User: The target is the putative beta-lactamase-inhibitor-like PepSY-like domain-containing protein from Echinicola pacifica.

Target sequence: MALGFSSLTSCDIEEVLTDSEIPAEIKSFITMHFPDHDILHAVKDKEGITKAYDIILEDNIQLEFNKNLEIISIDAMHKLPNEVVPENIRAYIAANFAGHTITEWEIEAGIQQIELENGIEIDFTLEGEFIKIKY

Starting nanobody, numbered sequentially along the chain: QVQLVESGGGSVQAGGSLRLSCAASGVTFSIYEIGWFRQAPGKQREFVAAIIPLGGDKYYADSVKGRFTITRDNAKNTMYLQMDSLKPEDTAVYYCNAKSPRIGGRRQKYWGQGTQVTVSS

Modelled complex:
């Protein structure tokens, strides 16, 4: 809450959105994948076309969408729903980190990055091929 | 630039208490998600506790709930972990962790160097 409300700082002007101002595509994503979680805070970022919306849900679920209303980042305190993480990444984790869960997923700088519940980070190509582990 | 420094670790008998501190420079804890992780010898690191910036909600691993309390002192830019009713299974190196707000898509994540906690039976 504090950071989002203080986003009227130097480089970026962020607009706090009312419920009616949140794009329908974002609301549909939330209803589909996080149906038991209300939206607590929504901000539109005027920065470039690649990063446009920051959404905070109950239980500290944080979502980011690009200007095309595509999901590009999901951060939670618990296991992410299977359908929001690509299958080949989930298969890699099941095979190599059995018993661990994915709590974060994002696309950044041409790669997919995930984090496990224990803080281990793993990079994949956009095609889902393993790159490296960052402990 | 960014430094997270843990202190307060040590040895204690089972049933005892310890308070860990994490002092930060280069980050502002009031706007970061901050927390504690621990790693016992030969095991993977595990989550212990966290405070999120929105609303200040606190999260605990099931194994420590009711025994550990995470707190934050924004004026001192310091986070604490009060550990009560300690058990031998709490023996580990405890790490302070801080995650920046999401700005521009990249979330900065910082780790301290760790402080040893040893609980003898």
């Amino acid at each position: 809450m504090a950071l989002g409300f203080s986003s009227l700082t130097s480089c970026d002007i962020e607009e706090v959105l009312t419920d009616s101002e949140i794009p329908a595509e974002i609301k549909s994503f939330i209803t589909m994948h996080f149906p038991d979680h209300d939206i607590l805070h929504a901000v539109k970022d005027k920065e470039g076309i690649t990063k446009a919306y920051d959404i905070i849900l109950e239980d500290n679920i944080q979502l980011e969408f690009n200007k095309n209303l595509e999901i590009i980042s999901i951060d939670a305190m618990h296991k992410l729903p299977n359908e929001v993480v690509p299958e080949n990444i989930r298969a890699y984790i099941a095979a190599n980190f059995a018993g661990h869960t994915i709590t974060e997923w994002e696309i950044e700088a041409g790669i997919q990055q995930i984090e496990l519940e224990n803080g281990i980070e793993i990079d994949f190509t956009l095609e889902g091929e393993f790159i490296k582990i960052k402990y | 630039q960014v430094q997270l420094v843990e202190s307060g670790g040590g040895s204690v008998q089972a049933g005892g208490s310890l308070r860990l501190s994490c002092a930060a420079s280069g980050v502002t804890f009031s706007i970061y998600e901050i927390g504690w992780f621990r790693q016992a010898p030969g095991k993977q690191r595990e989550f212990v506790a966290a405070i999120i910036p929105l609303g200040g909600d606190k999260y605990y691993a099931d194994s420590v709930k009711g025994r550990f309390t995470i707190t934050r002192d924004n004026a001192k830019n310091t986070m604490y972990l009060q550990m009560d009713s300690l058990k031998p299974e709490d023996t580990a190196v405890y790490y302070c962790n801080a995650k920046s707000p999401r700005i521009g898509g990249r979330r900065q994540k910082y780790w301290g160097q760790g402080t040893q906690v040893t609980v003898s039976s």

All structures and binding effects here are computed, not measured.

In the first round, could the nanobody mutations Lys99His and Arg102Lys weaken the interaction with the target?

Reply: Yes, they are predicted to weaken it greatly. In the starting CDR3, Lys99 forms salt bridges with target Glu104 and Glu115, and Arg102 with target Asp75, Glu104 and Glu106. The mutant has no reliable bound structure, but a mostly uncharged histidine and a shorter lysine probably serve this acidic patch less well.

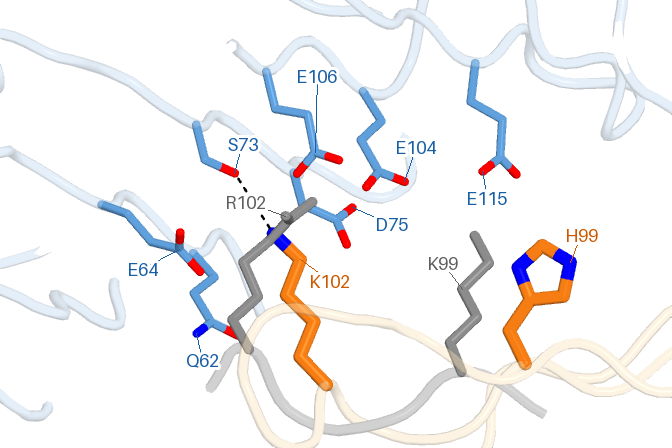
Lys99His and Arg102Lys near target Asp75, Glu104, Glu106 and Glu115, with old side chains gray, new ones orange and target residues blue. These views use one predicted model apiece and draw its polar contacts as dashes; the discussion ignores those that don't recur across predictions.

User: Is the combination of Tyr59Phe, Arg102Gly, Ile103Leu and Arg107Ile tolerated without loss of affinity?

Reply: No, much of the predicted affinity is lost. Both arginines pair with target Asp75 in the parent sequence, so removing their charges is a plausible cause. The mutant cannot be placed with confidence, and the four effects cannot be separated.

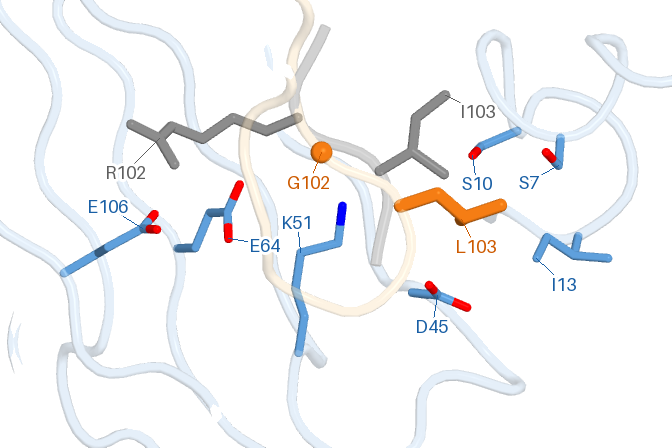
Arg102Gly and Ile103Leu, shown with target Lys51, Glu64 and Glu106.

User: Does Ile103Met with Gly104Ser weaken binding?

Reply: No, modelled binding looks unaffected. In CDR3, Ile103 has no lasting contact, and methionine only grazes target Glu14, Lys51 and Asp54. Binder position 104 brushes target Lys51 as either glycine or serine. The pair is not kept.

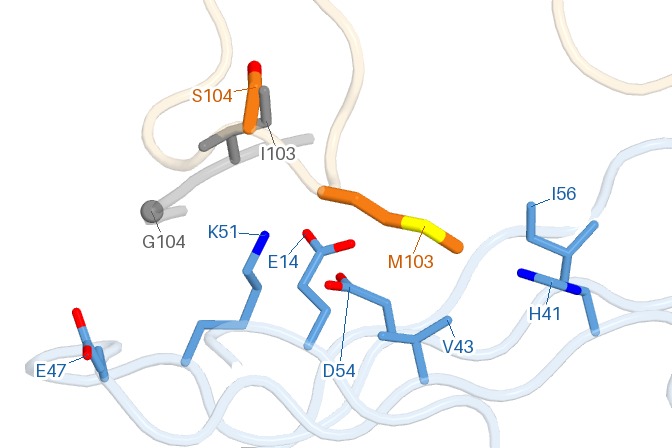
Ile103Met and Gly104Ser near target Glu14, Lys51 and Asp54.

User: Is Tyr59Arg with Arg107Pro a neutral change as far as binding goes?

Reply: No, it is predicted to be detrimental. It removes the CDR2 ring that rests on target Met77 and a CDR3 charge that pairs with target Asp75. Proline might also distort the loop, though there is no dependable pose to show this.

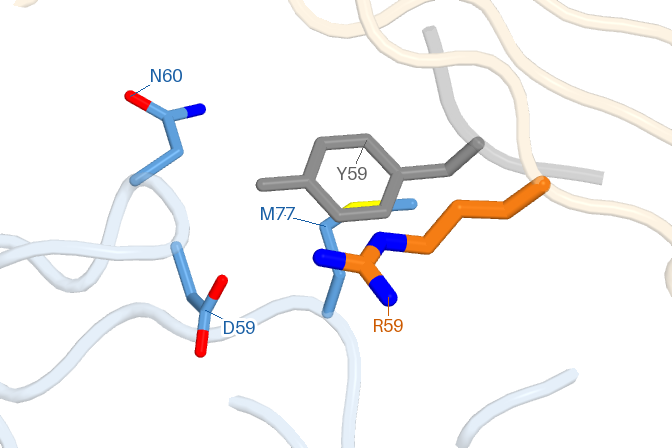
Tyr59Arg beside target Asp59, Asn60 and Met77.

User: Do Glu33Arg and Ile52Ala make the binder stick better to the target?

Reply: Yes, they improve predicted binding, and this design becomes the parent sequence. In CDR1, Glu33 only skims target Asn60 and Met77, whereas arginine hydrogen-bonds to the Asn60 backbone, lies against Met77 and forms a salt bridge with target Asp75. In CDR2, Ala52 keeps isoleucine's contact with Asn60. Reversing the charge beside an aspartate probably helps, although neither mutation is tested alone.

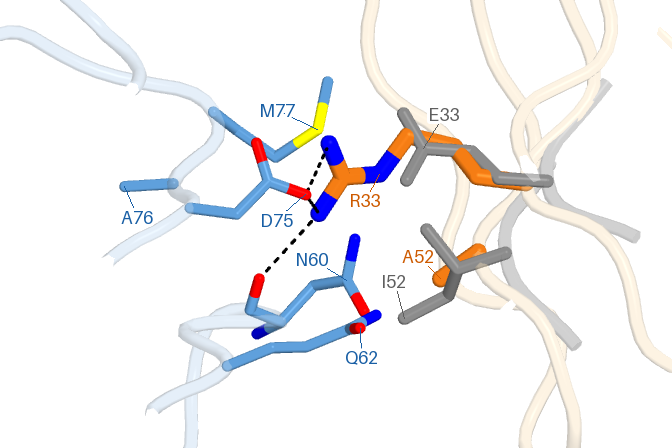
Glu33Arg and Ile52Ala near target Asn60, Asp75 and Met77.

User: Could Pro101Leu weaken the interaction with the target?

Reply: Unlikely; it is expected to strengthen it. The CDR3 proline hardly reaches target Gln62, while leucine settles against it, so the longer side chain probably buries more surface in this pose. Leu101 joins the parent sequence.

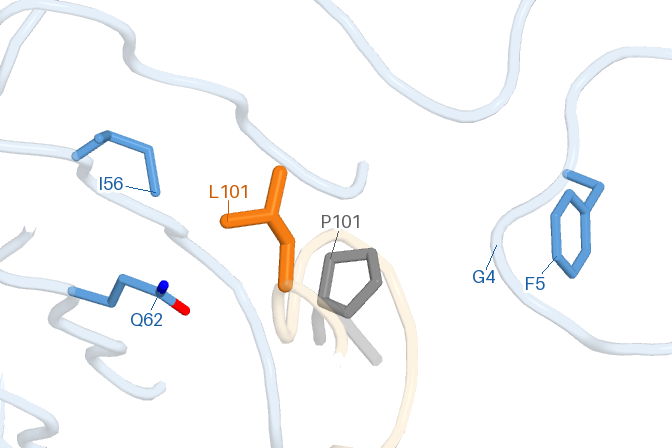
Pro101Leu near target Ile56 and Gln62.

User: Is Leu101Pro with Lys109Asn tolerated without loss of affinity?

Reply: No, computed affinity falls sharply. Proline gives up the packing against target Gln62. Further along CDR3, Lys109 forms salt bridges with target Glu104, Glu115 and Glu121, whereas neutral asparagine offers only hydrogen bonds to the latter two. Either loss could contribute.

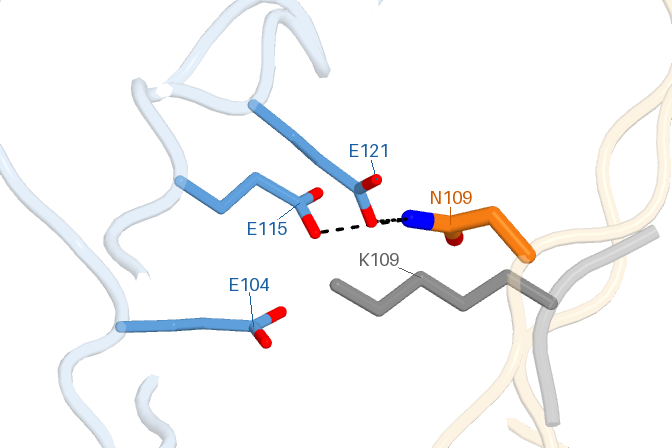
Lys109Asn from the double mutant, with target Glu104, Glu115 and Glu121.

User: Does Lys109Asn alone weaken binding?

Reply: Yes, the predicted loss is large even with Leu101 in place. The lysine's salt bridges give way to a hydrogen bond with target Glu121. This suggests that the glutamate cluster needs a long, positively charged side chain, and that polarity alone is not enough.

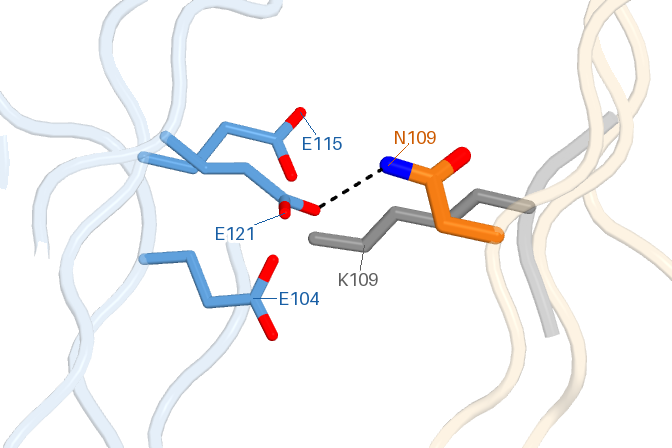
Lys109Asn alone, with target Glu104, Glu115 and Glu121.

User: Is Gly55Asn a neutral change for binding?

Reply: Yes, it is predicted to be neutral. Neither residue makes a persistent target contact from this CDR2 position, and the parent sequence keeps its glycine.

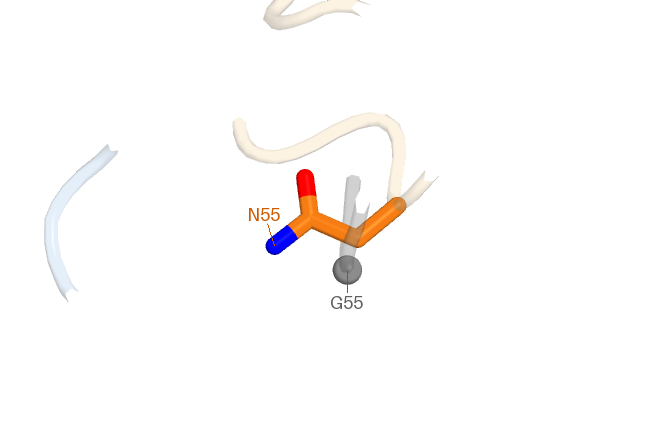
Gly55Asn, with no target residue close enough to be drawn.

User: Do Leu54Asn, Tyr59His, Arg102Phe and Arg106Tyr make the binder hold the target more tightly?

Reply: No, they make modelled binding far worse. Phe102 still lies against target Glu64 but cannot form arginine's salt bridge, and Tyr106 loses the pairing with target Glu108. In CDR2, His59 retains part of tyrosine's contacts, while Asn54 loses a faint touch on target Ile56. The missing charges are a likely cause, though this round does not isolate them.

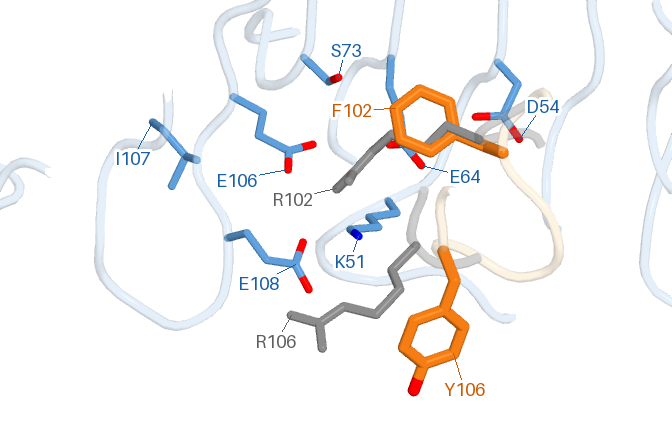
Arg102Phe and Arg106Tyr near target Glu64, Ser73 and Glu108.

User: Could Ala52Ile, Leu54Ile, Ile103Thr and Gly104Ser together weaken the interaction?

Reply: Yes, they are predicted to weaken it. Ile52 keeps the contact with target Asn60 and adds target Met77, while the other three touch the target lightly or not at all. Binder Arg107 trades a hydrogen bond to target Ser73 for a salt bridge with target Asp75. These contacts do not clearly explain the decline.

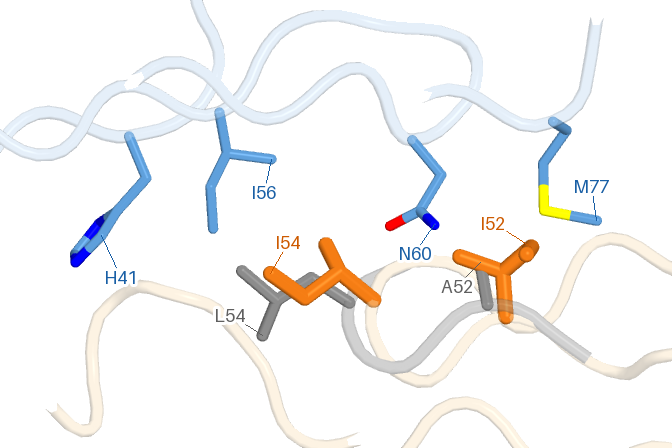
Ala52Ile and Leu54Ile near target Ile56, Asn60 and Met77.

User: Are Ala50Tyr and Asp57Ala tolerated without loss of affinity?

Reply: No, predicted affinity drops steeply. In CDR2, Tyr50 presses against target Met77, which alanine only grazes, and position 57 has no stable contact before or after. The contacts leave the loss unexplained, although a bulky ring might crowd its neighbours.

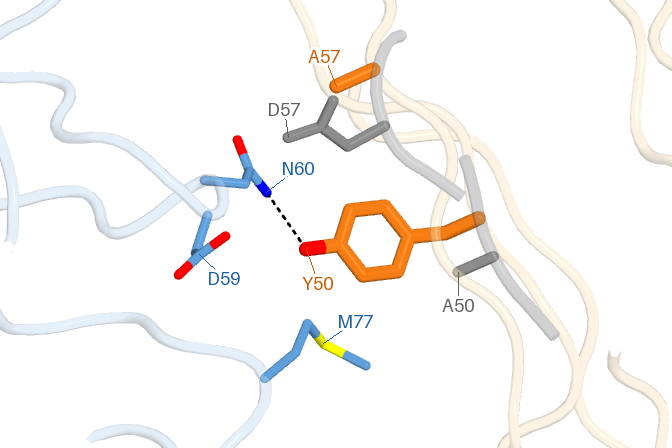
Ala50Tyr and Asp57Ala, shown with target Asp59, Asn60 and Met77.

User: Does combining Phe29Ser, Gly55Asn, Leu101Pro and Gln108Leu weaken binding?

Reply: No, it greatly strengthens predicted binding, and all four enter the parent sequence. The nanobody shifts on the target: Pro101 rests on target Asp54, whereas leucine lay on target Gln62. The binder's unchanged Tyr32 now packs against Gln62 and hydrogen-bonds to target Asn60 and Asp75. Asn55 just brushes target Leu40, while Ser29 in CDR1 and Leu108 in CDR3 make no steady contact, like the residues they replace.

Earlier, Gly55Asn alone looked neutral and leucine outperformed proline at position 101, so the gain probably depends on the combination and its new pose. No single mutation can take the credit.

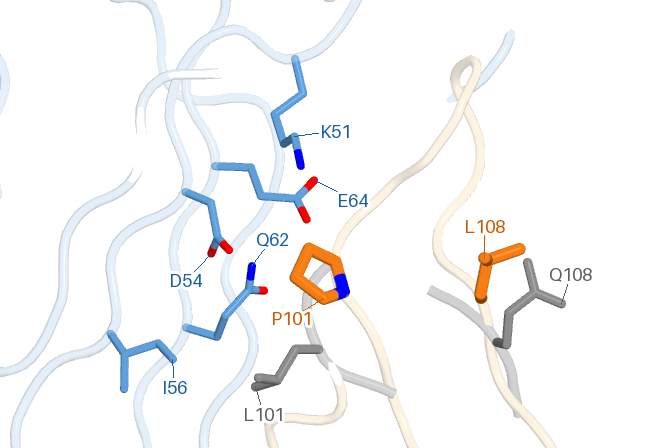
Leu101Pro and Gln108Leu, shown with target Asp54, Ile56 and Gln62.

User: Is Gly105Ser neutral as far as binding goes?

Reply: Yes, computed binding is about the same. Glycine and serine both skim target Thr50 and Glu108 from CDR3, so the added hydroxyl appears to offer little. It is not carried forward.

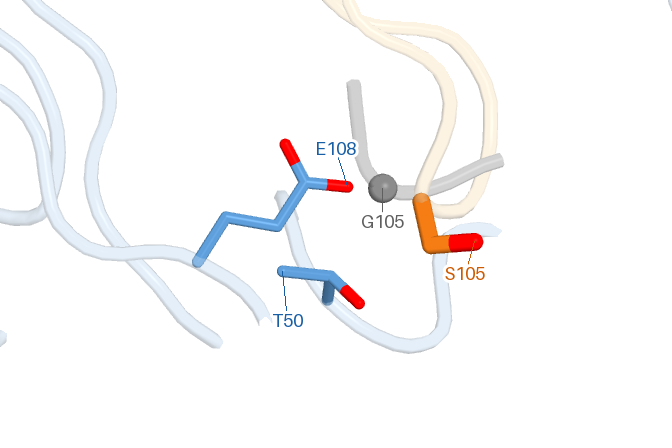
Gly105Ser near target Thr50 and Glu108.

User: Do Arg33Val, Ala50Trp, Pro101Arg and Arg106Phe make the binder stick better?

Reply: No, predicted binding is far worse, and no trustworthy pose emerges. Valine cannot reproduce Arg33's salt bridge with target Asp75 or its side-chain hydrogen bonding to target Asn60. The other mutations add bulk near target Met77, replace the proline resting on target Asp54 and remove a positive charge beside target Glu108. Any of these could contribute.

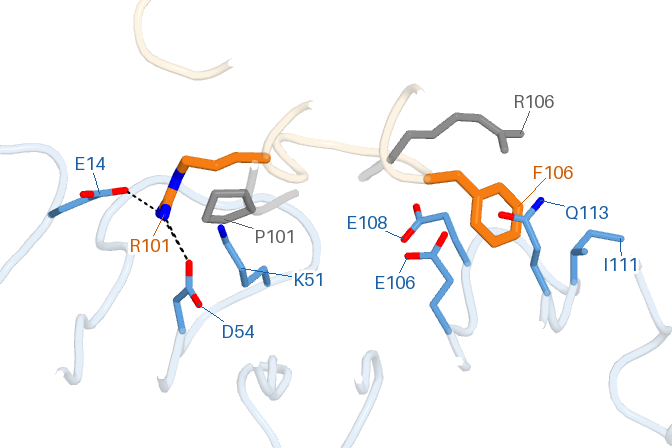
Pro101Arg and Arg106Phe near target Lys51, Asp54 and Glu108.

User: Could Tyr59Ile with Arg102Lys weaken the interaction with the target?

Reply: Yes, it is expected to weaken it severely. Lys102 keeps the salt bridges with target Glu64 and Glu106 but loses arginine's contacts with target Thr50, Lys51, Ile72 and the Ile107 backbone. Ile59 still meets target Asn60 and Met77, but lacks tyrosine's hydrogen bond to the Asn60 backbone. Binder Tyr32 also loses its hold. Charge alone may be insufficient at position 102, where arginine's flat guanidinium group can both pack and hydrogen-bond, but the tyrosine loss may matter as much.

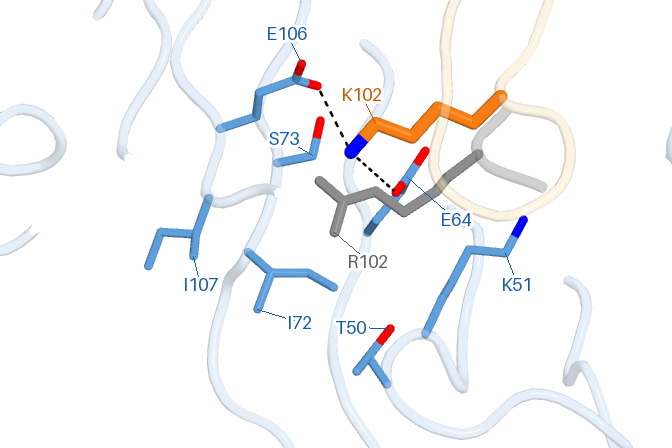
Arg102Lys among target Thr50, Lys51, Glu64, Ile72, Glu106 and Ile107.

User: Is Lys99Glu tolerated without loss of affinity?

Reply: No, the predicted loss of affinity is large. Lys99 forms salt bridges with target Asp75, Glu104 and Glu115. The mutant has no convincing bound pose, most likely because glutamate is repelled by those same acids.

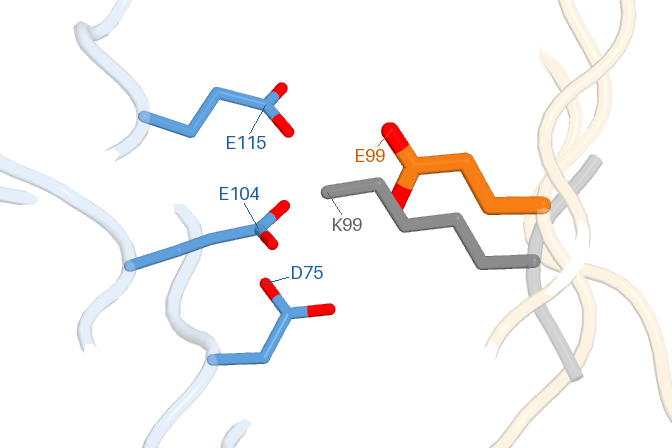
Lys99Glu beside target Asp75, Glu104 and Glu115.

User: Which design is best overall, and what does this target want from a binder?

Reply: The best comes from round thirteen and is predicted to bind far better than the start. It carries Phe29Ser, Glu33Arg, Ile52Ala, Gly55Asn and Gln108Leu, with position 101 back at proline.

Final sequence: QVQLVESGGGSVQAGGSLRLSCAASGVTSSIYRIGWFRQAPGKQREFVAAIAPLNGDKYYADSVKGRFTITRDNAKNTMYLQMDSLKPEDTAVYYCNAKSPRIGGRRLKYWGQGTQVTVSS

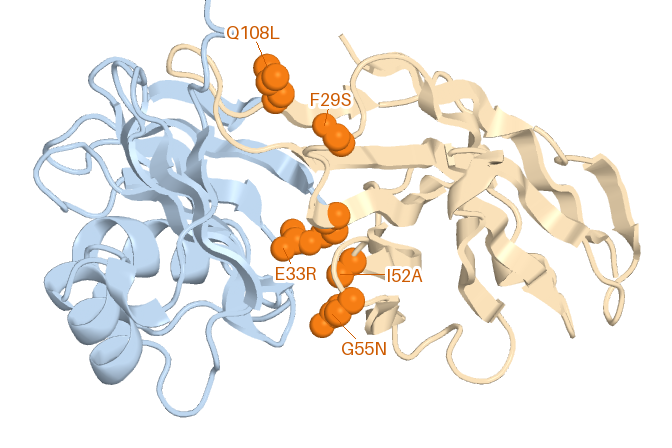
The whole final complex, with the target pale blue, the binder pale orange and side chains that differ from the start as orange spheres.

The predictions favor long, positively charged side chains facing the target's acidic strands. The clearest cases are binder Lys99 and Lys109, each tested by a single mutation, which between them engage target Asp75, Glu104, Glu115 and Glu121. Binder Arg33, Arg102 and Arg107 extend this network, though their support comes from combined mutations.

Around target Asn60, Gln62 and Met77, the favored design uses tyrosines at binder positions 32 and 59 for packing and hydrogen bonds, with small alanines at 50 and 52. The preferred residue at binder position 101 seems to depend on the pose, while 55 and 103 to 105 can accept modest changes.

The predictions argue against neutralizing or reversing the binder's lysine charges and, less conclusively, against replacing its Arg102 even with lysine, giving up Tyr59 or putting a large aromatic residue at position 50.